# Designing a Minibinder Against a DUF2383 Domain-Containing Protein

The target is a DUF2383 domain-containing protein from Bacteroidota.

Target sequence: MKIKSEEILKGLISVFKINEYRIEVYGKLINMVHSPELQPYFKSQVDESETIIKELNPLMGLLENAESPLHFEDAKMNQSQFYFGMARASKNPRTVMVSCQFGDEYLVKMYKKMLEVLEIKALPYLREILIKHLQNLQTSFKKIESTILENIPNLRIN

Starting binder: MSEKKLSEYVERIFDKGEKVKLSNEEFKDIKKYIKEVYKKGEKHPVLDKVFDKKALKKFLEEVPDI

Every structure and every verdict on binding here is computed; nothing was measured in a lab.

## Helix 2, helix 4 and the C-terminal tail

Problem: Round 1 makes three swaps in the binder: K31Y on helix 2, A55E on helix 4 and V63N in the C-terminal loop. Does the trio help?

Solution: The new design is predicted to bind far better, and it becomes the current lead. K31 already lay against the target's F82; Y31 covers both M77 and F82. A55 only touched the target's A89, while E55 keeps that contact and adds a salt bridge to R88. V63 had no steady partner, but N63 hydrogen-bonds to the target's Y21 and Q81 and rests on M77. The likely reason is that the new side chains match their neighbours in polarity and charge, though the round can't say which matters most.

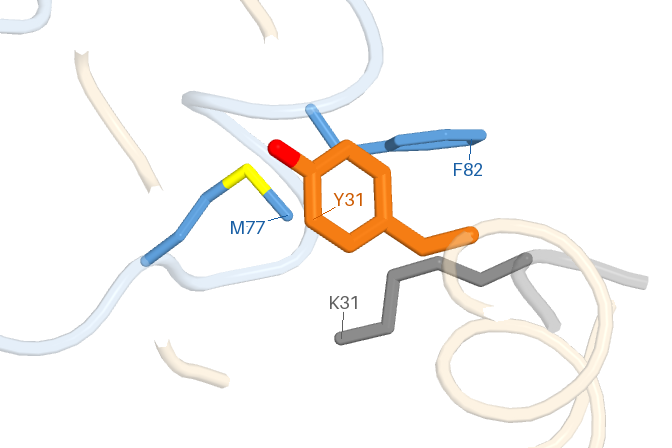
K31Y, old side chain in gray and new one in orange, beside the target's M77 and F82 in blue. The close-ups each come from a single predicted structure, whose polar contacts are dashed; the text goes by what most predictions agree on, which may be fewer bonds.

Problem: Round 2 combines I34L on helix 2 with F59Y and E62K on helix 4. Can the lead absorb all three?

Solution: No; the trio is predicted to impair binding severely, so the lead stays. L34 gains some packing on the target's M86. Y59 keeps most of F59's hydrophobic neighbours but loses F82, and its side chain bonds to the backbone of Q81. E62 had paired with the target's Y21 and R88, whereas K62 puts a positive charge near R88. That repulsion probably contributes, but the swaps were not separated.

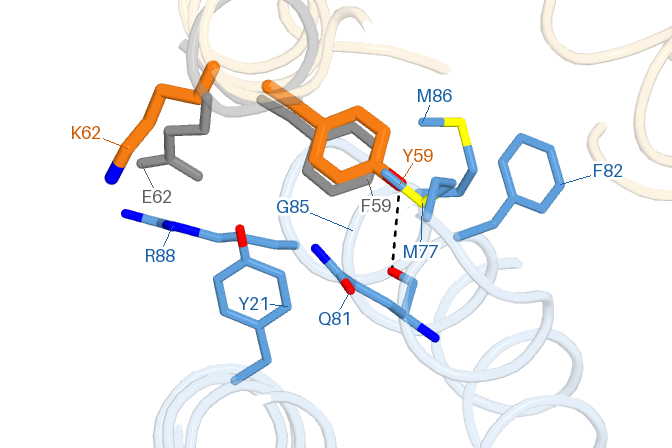
F59Y and E62K near the target's Y21, M77, Q81, F82, G85, M86 and R88.

## The loop before helix 4

Problem: Round 3 tests one swap, F51E, in the loop between helices 3 and 4. Can an acid stand in for the aromatic ring?

Solution: F51E is far inferior by the score and is dropped. In the lead, F51 packs against the target's M86, A89 and S90. With E51, the model no longer places the interface with confidence. A charged side chain is probably a poor replacement in this largely hydrophobic contact.

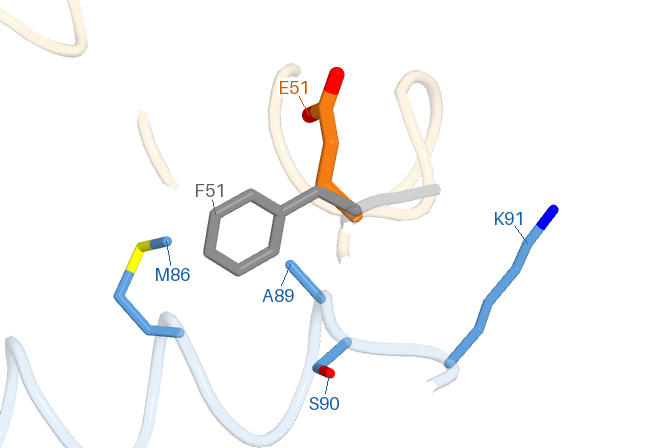
F51E near the target's M86, A89, S90 and K91.

Problem: Round 4 joins F27P on helix 2, F51T in the same loop and N63S in the tail. What happens when all three change?

Solution: Predicted binding becomes much worse, and the lead is kept. F27 had packed on the target's M77, N78, Q79 and F82, F51 on M86, A89 and S90, and N63 had bonded to Y21 and Q81. None of the replacements has a trustworthy placement. Proline commonly disrupts helices, which may matter at position 27, but the round can't isolate it.

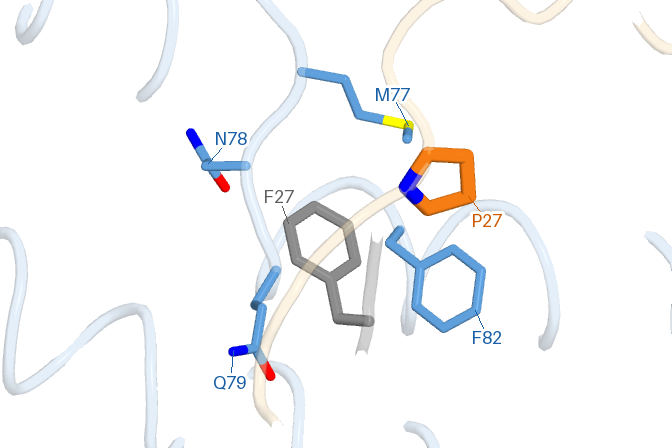
F27P, with the variant laid onto the earlier pose, near the target's M77, N78, Q79 and F82.

## Charged positions, helix 1 and the tail

Problem: Round 5 swaps K19E in the loop after helix 1, K49R on helix 3 and E62Y on helix 4. Does the binder hold its place?

Solution: It does not, and the design is predicted to bind far worse than the lead. The whole pose changes. K19 loses its packing on the target's F102, K49 its backbone bond to K91, and E62 its links to Y21 and R88. Y62 lands against V98 and I152 instead. Losing the acid at 62 may help explain the move, but three swaps share the result.

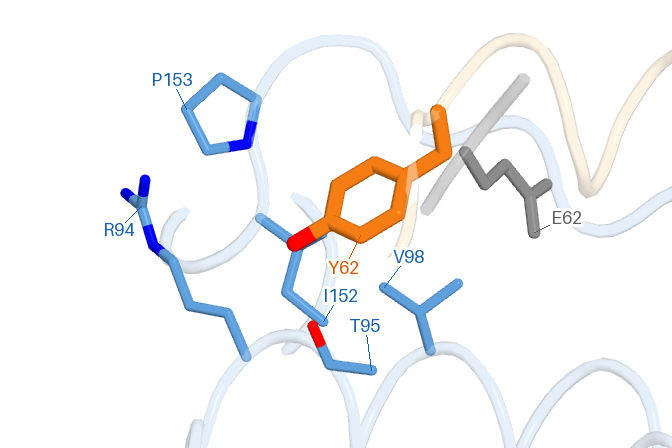
E62Y, with the old binder laid onto the new pose, near the target's R94, T95, V98, I152 and P153.

Problem: Round 6 trims an aromatic ring on helix 1 with F14L. Is a smaller hydrophobic side chain enough?

Solution: F14L is predicted to impair binding strongly, so F14 remains. The phenylalanine packs on the target's F82 and M86; L14 loses both contacts, though its backbone bonds to T95. Leucine is still greasy, so the missing size and aromatic ring are the likelier cost.

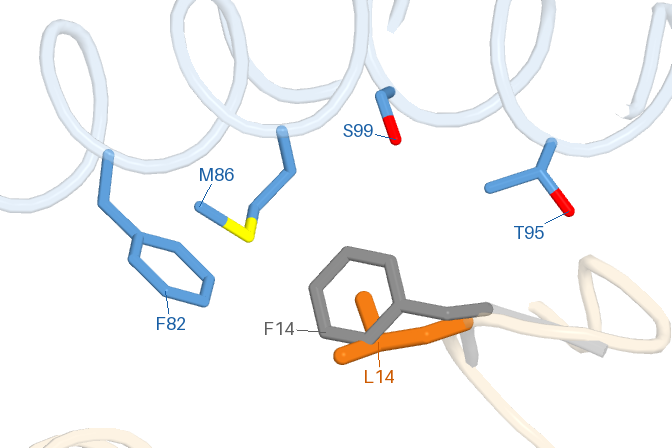
F14L near the target's F82, M86, T95 and S99.

Problem: Round 7 makes the conservative swap D65E near the binder's C-terminus. Does one more carbon matter?

Solution: By the score, the two designs are practically level, and the lead is retained. D65 only grazes the target's M77, and E65 only grazes K76 and M77. Keeping the same charge at such a lightly used position plausibly explains the small effect.

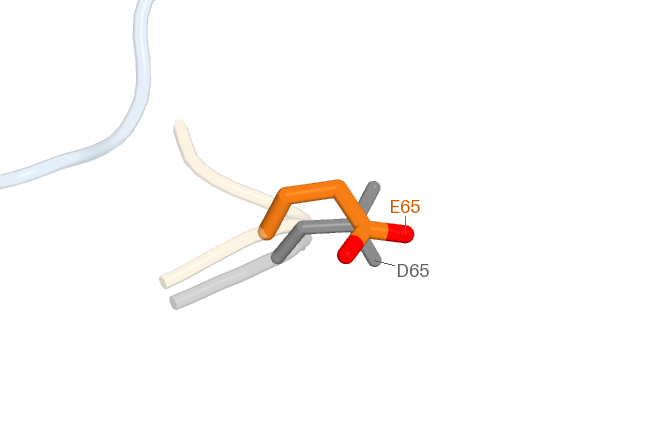
D65E, with no target residue close enough to be drawn.

## The aromatic face of helices 2 and 4

Problem: Round 8 changes L22F in the loop before helix 2, plus F27Y and Y31I on that helix. Can these hydrophobic and aromatic side chains be reshuffled?

Solution: This version is predicted to bind worse, and the lead stands. F22 gains packing on the target's F82 and Y83, but L22's backbone bond to Q79 goes. Y27 trades M77 for A75, while I31 keeps F82 and loses M77. The binder's N63 and I66 also let go of M77. Weaker coverage of M77 may be the cost, with no single swap to blame.

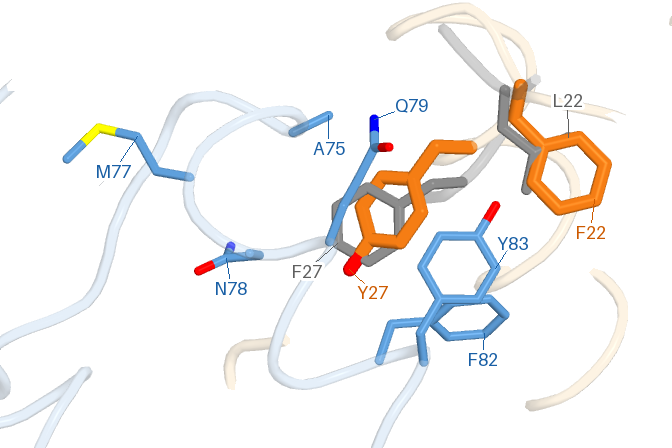
L22F and F27Y near the target's A75, M77, N78, Q79, F82 and Y83.

Problem: Round 9 enlarges one helix 4 ring with F59W. Is more aromatic surface useful here?

Solution: F59W is inferior by the score, and F59 is kept. Phenylalanine reaches the target's Y21, M77, F82, G85 and M86; W59 retains only the last three. The bulkier ring probably fits this site less well.

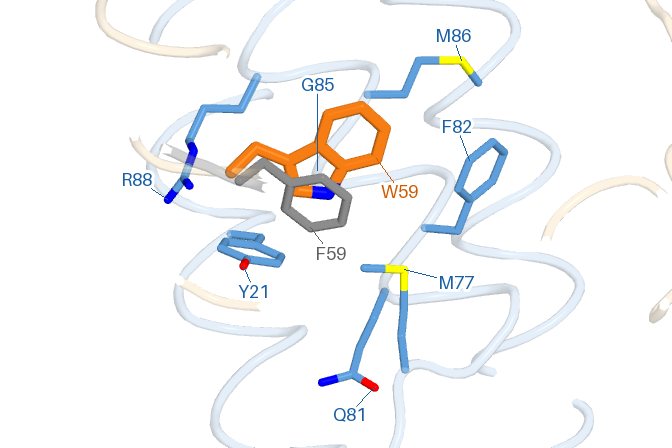
F59W near the target's Y21, M77, Q81, F82, G85, M86 and R88.

Problem: Round 10 puts another large ring on helix 4, this time through E62W. Can tryptophan replace the acid?

Solution: Binding is predicted to suffer badly, and the swap is not carried forward. E62 bonds to the target's Y21 and forms a salt bridge with R88. W62 packs on M77 and Q81 instead, and the pose shifts. An uncharged ring cannot replace the salt bridge, which likely accounts for part of the loss.

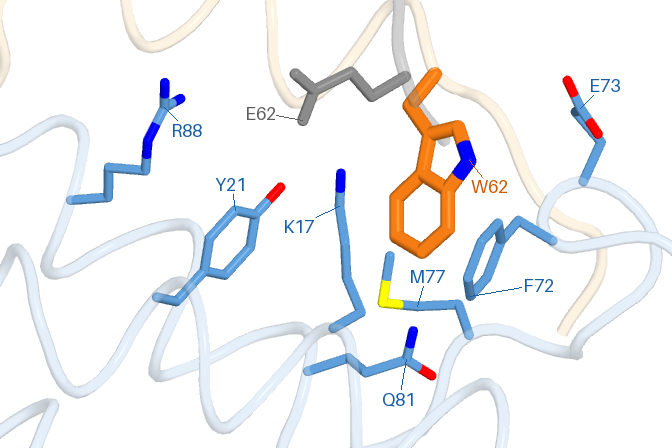
E62W near the target's K17, Y21, F72, E73, M77, Q81 and R88.

## Helix 1 and the faces beside it

Problem: Round 11 swaps one hydrophobic side chain for a longer, more flexible one on helix 1: I13M. Does it change anything?

Solution: I13M is predicted to improve binding, and it joins the current lead. The direct change is small: I13 lightly touched the target's Y83 and T95, and M13 lightly touches F82 as well. Elsewhere, D15 gains a backbone bond to N92 and F59 packs on Q81, while L22 loses its backbone bond to Q79. These contacts don't fully explain the gain.

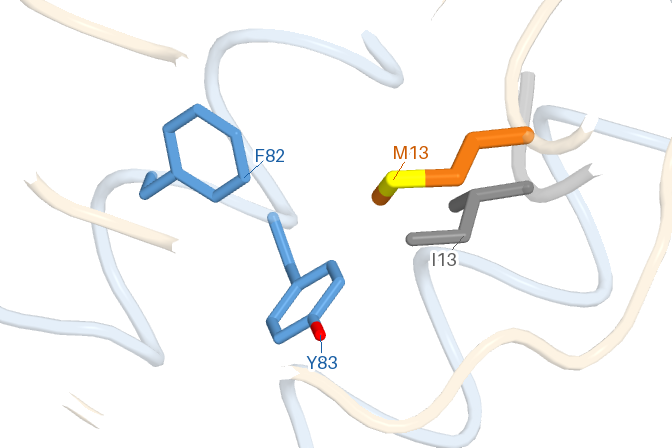
I13M near the target's F82 and Y83.

Problem: Round 12 returns to helix 4 with F59M. Can a flexible, unringed side chain do the job?

Solution: F59M is predicted to bind far worse, so the lead keeps F59. The ring packs on the target's Y21, M77, Q81, F82, G85 and M86, but M59 holds only M77. The pose also shifts, and F14, F27 and Y31 each lose a contact. Methionine probably can't match the broad packing of the aromatic ring.

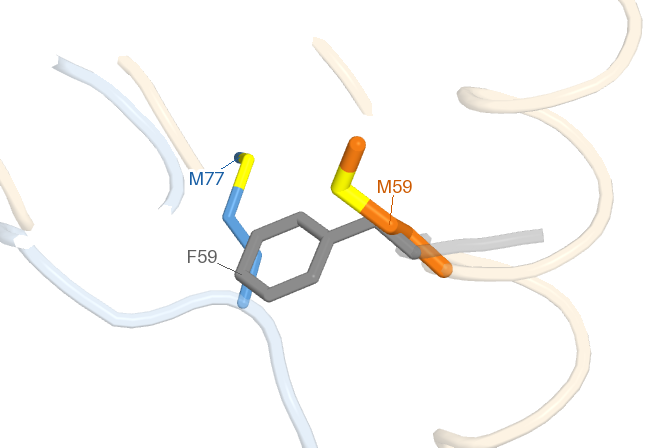
F59M, with the old binder laid onto the new pose, near the target's M77.

Problem: Round 13 tries F27I on helix 2. Does position 27 need its ring?

Solution: The score barely distinguishes the variant from the lead, which stays in place. F27 packs on the target's M77, N78, Q79 and F82. I27 keeps Q79 and F82 and picks up Y83. Isoleucine is still hydrophobic, which may be enough at this position.

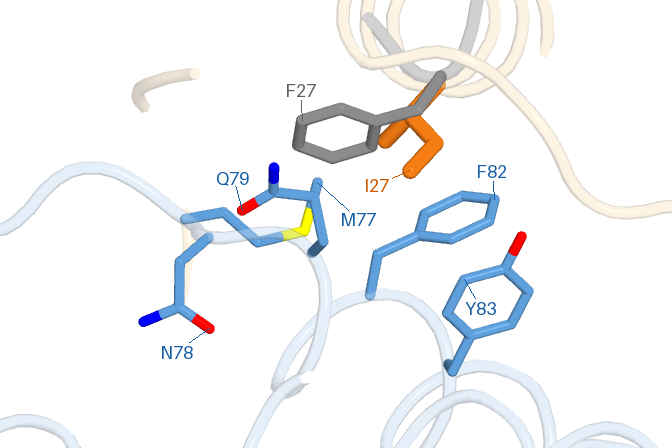
F27I near the target's M77, N78, Q79, F82 and Y83.

Problem: Round 14 replaces the helix 4 acid with a greasy side chain, E62I. Will the helix stay put?

Solution: It moves, and E62I is far inferior by the score. The bonds from E62 to the target's Y21 and R88 vanish as the binder adopts a different pose. I62 now packs on V98 and F102, with a backbone bond to R94. Isoleucine has no charge to offer R88, a likely part of the problem.

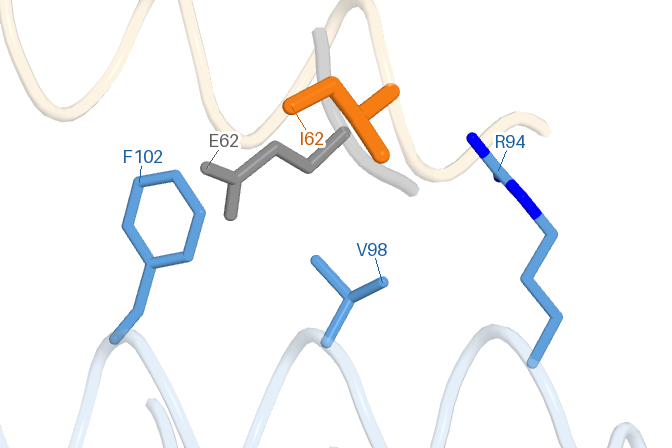
E62I, with the old binder laid onto the new pose, near the target's R94, V98 and F102.

## The loop, helix 1 and helix 2

Problem: Round 15 introduces a rigid residue beside F51 with D52P. Can the loop accept proline?

Solution: D52P is predicted to weaken binding greatly, and D52 stays. The aspartate's backbone bonds to the backbone of the target's A89; P52 loses that link and packs on K91. D15's backbone bond to N92 and E55's salt bridge to R88 go too. Proline's restricted backbone is a plausible cause.

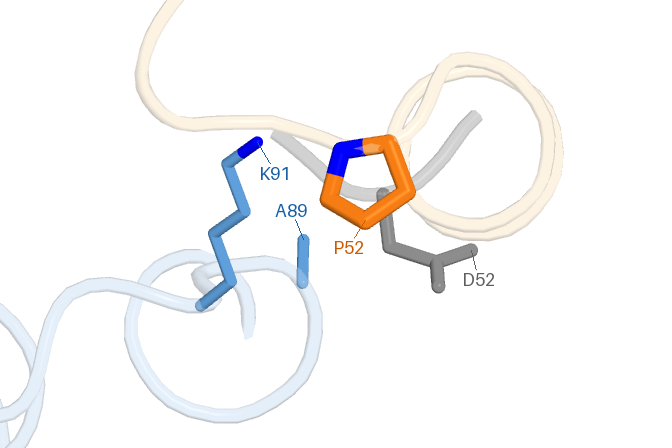
D52P near the target's A89 and K91.

Problem: Round 16 makes helix 1 polar at a central position with F14N. Can asparagine serve there?

Solution: The swap is predicted to bind much worse, and the lead is unchanged. F14 packs on the target's F82, M86 and T95 and bonds to T95 through its backbone. N14 has no reliable placement. A small polar side chain probably suits these hydrophobic neighbours poorly.

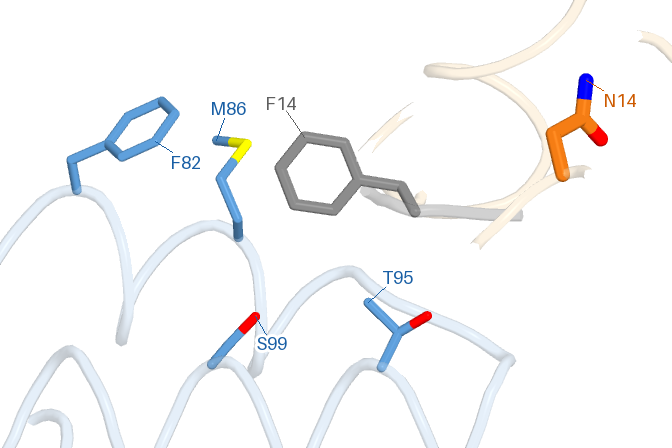
F14N, with the variant laid onto the earlier pose, near the target's F82, M86, T95 and S99.

Problem: Round 17 pairs F27I with N24E, both on helix 2, and adds L6I on helix 1. Do they add up to anything?

Solution: Predicted binding is about equal, so the lead is not replaced. Position 6 has no steady target contact before or after, and residue 24 merely brushes the target's Q79 in both designs. I27 again gives up M77 and N78 but gains Y83. The modest changes in contact fit the near tie.

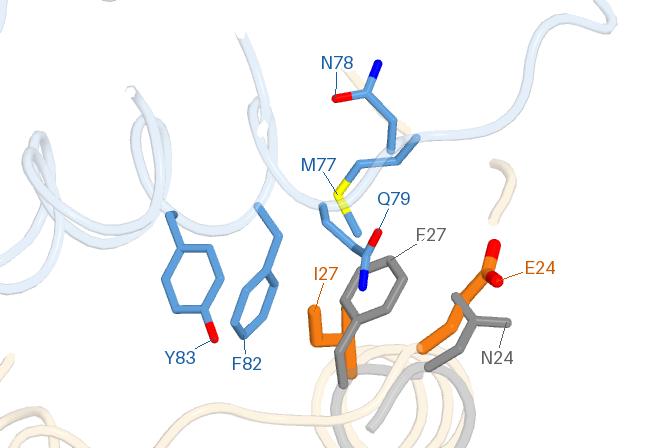
N24E and F27I near the target's M77, N78, Q79, F82 and Y83.

## Helix 4 and the edge of helix 3

Problem: Round 18 reverses a charge on helix 4 with E55R. Does the sign matter?

Solution: E55R is predicted to impair binding severely, and E55 remains. The acid forms a salt bridge with the target's R88 and packs on A89. R55 instead pairs with E105, packs on F102 and bonds to Y106, in a different pose. Repulsion between two arginines would disfavor the original arrangement, which probably explains the move.

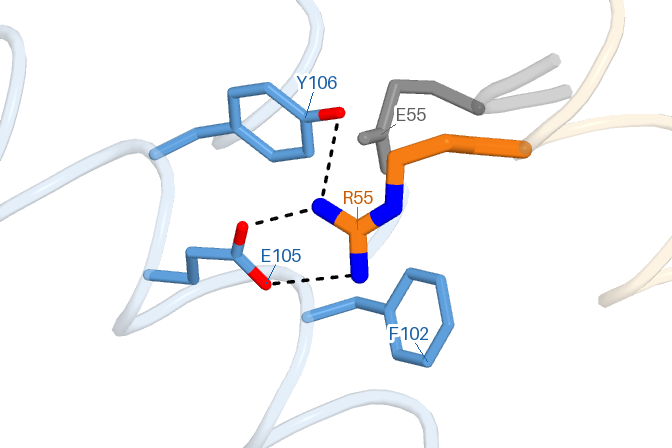
E55R, with the old binder laid onto the new pose, near the target's F102, E105 and Y106.

Problem: Round 19 combines V50I on helix 3, L56W on helix 4 and I66N in the tail. Can the lead take all three?

Solution: The set is predicted to bind far worse, and the lead survives. I50 keeps its backbone link to the target's K91, and W56 adds A89 to L56's packing on M86. N66, however, loses I66's packing on M77, and F59 no longer packs on M86. Polar asparagine may be a poor match for M77, but the swaps remain entangled.

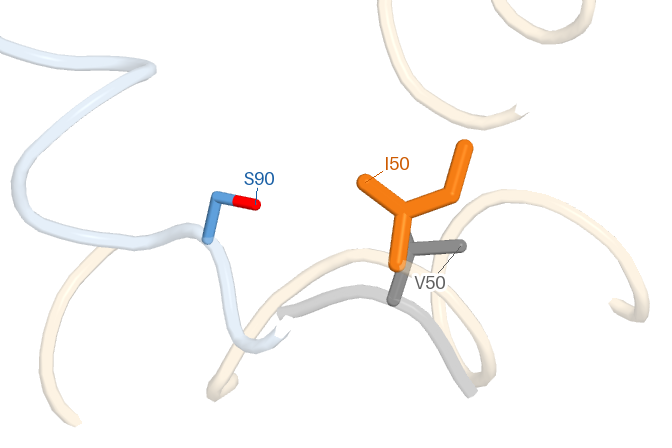
V50I near the target's S90.

The best design overall is therefore the round 11 lead, carrying K31Y, A55E, V63N and I13M. It is predicted to bind far better than the starting binder.

Final binder: MSEKKLSEYVERMFDKGEKVKLSNEEFKDIYKYIKEVYKKGEKHPVLDKVFDKKELKKFLEENPDI

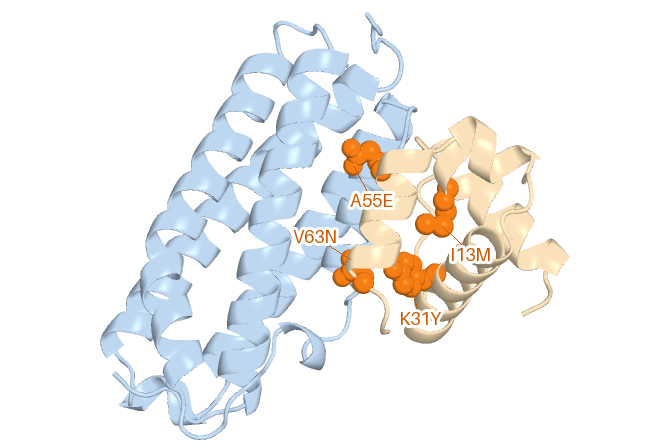
The whole complex, target in pale blue and binder in pale orange, with the side chains that differ from the start shown as orange spheres.

## What this target wants from a binder

The predictions favor an aromatic core against the target's M77, F82 and M86. Keep phenylalanine at binder positions 14 and 59: leucine and asparagine fail at 14, and tryptophan and methionine fall short at 59. F51 also looks important, since glutamate alone is heavily penalized there. Position 27 is more forgiving, with isoleucine scoring about level.

Around the target's R88, the predictions favor acids at 55 and 62. Arginine at 55, and tryptophan or isoleucine at 62, each do badly alone. Lysine and tyrosine at 62 also appear in poor designs, but alongside other swaps.

Keep D52, whose backbone meets A89, and avoid proline there. Methionine at 13 is favored, though its contacts don't say why. Y31 and N63 arrived together with E55, so their separate value is unproven; a tyrosine over M77 and F82 and a polar tail residue near Y21 and Q81 are reasonable choices, not established rules. A hydrophobic residue at 66 also makes sense against M77, with the same caution.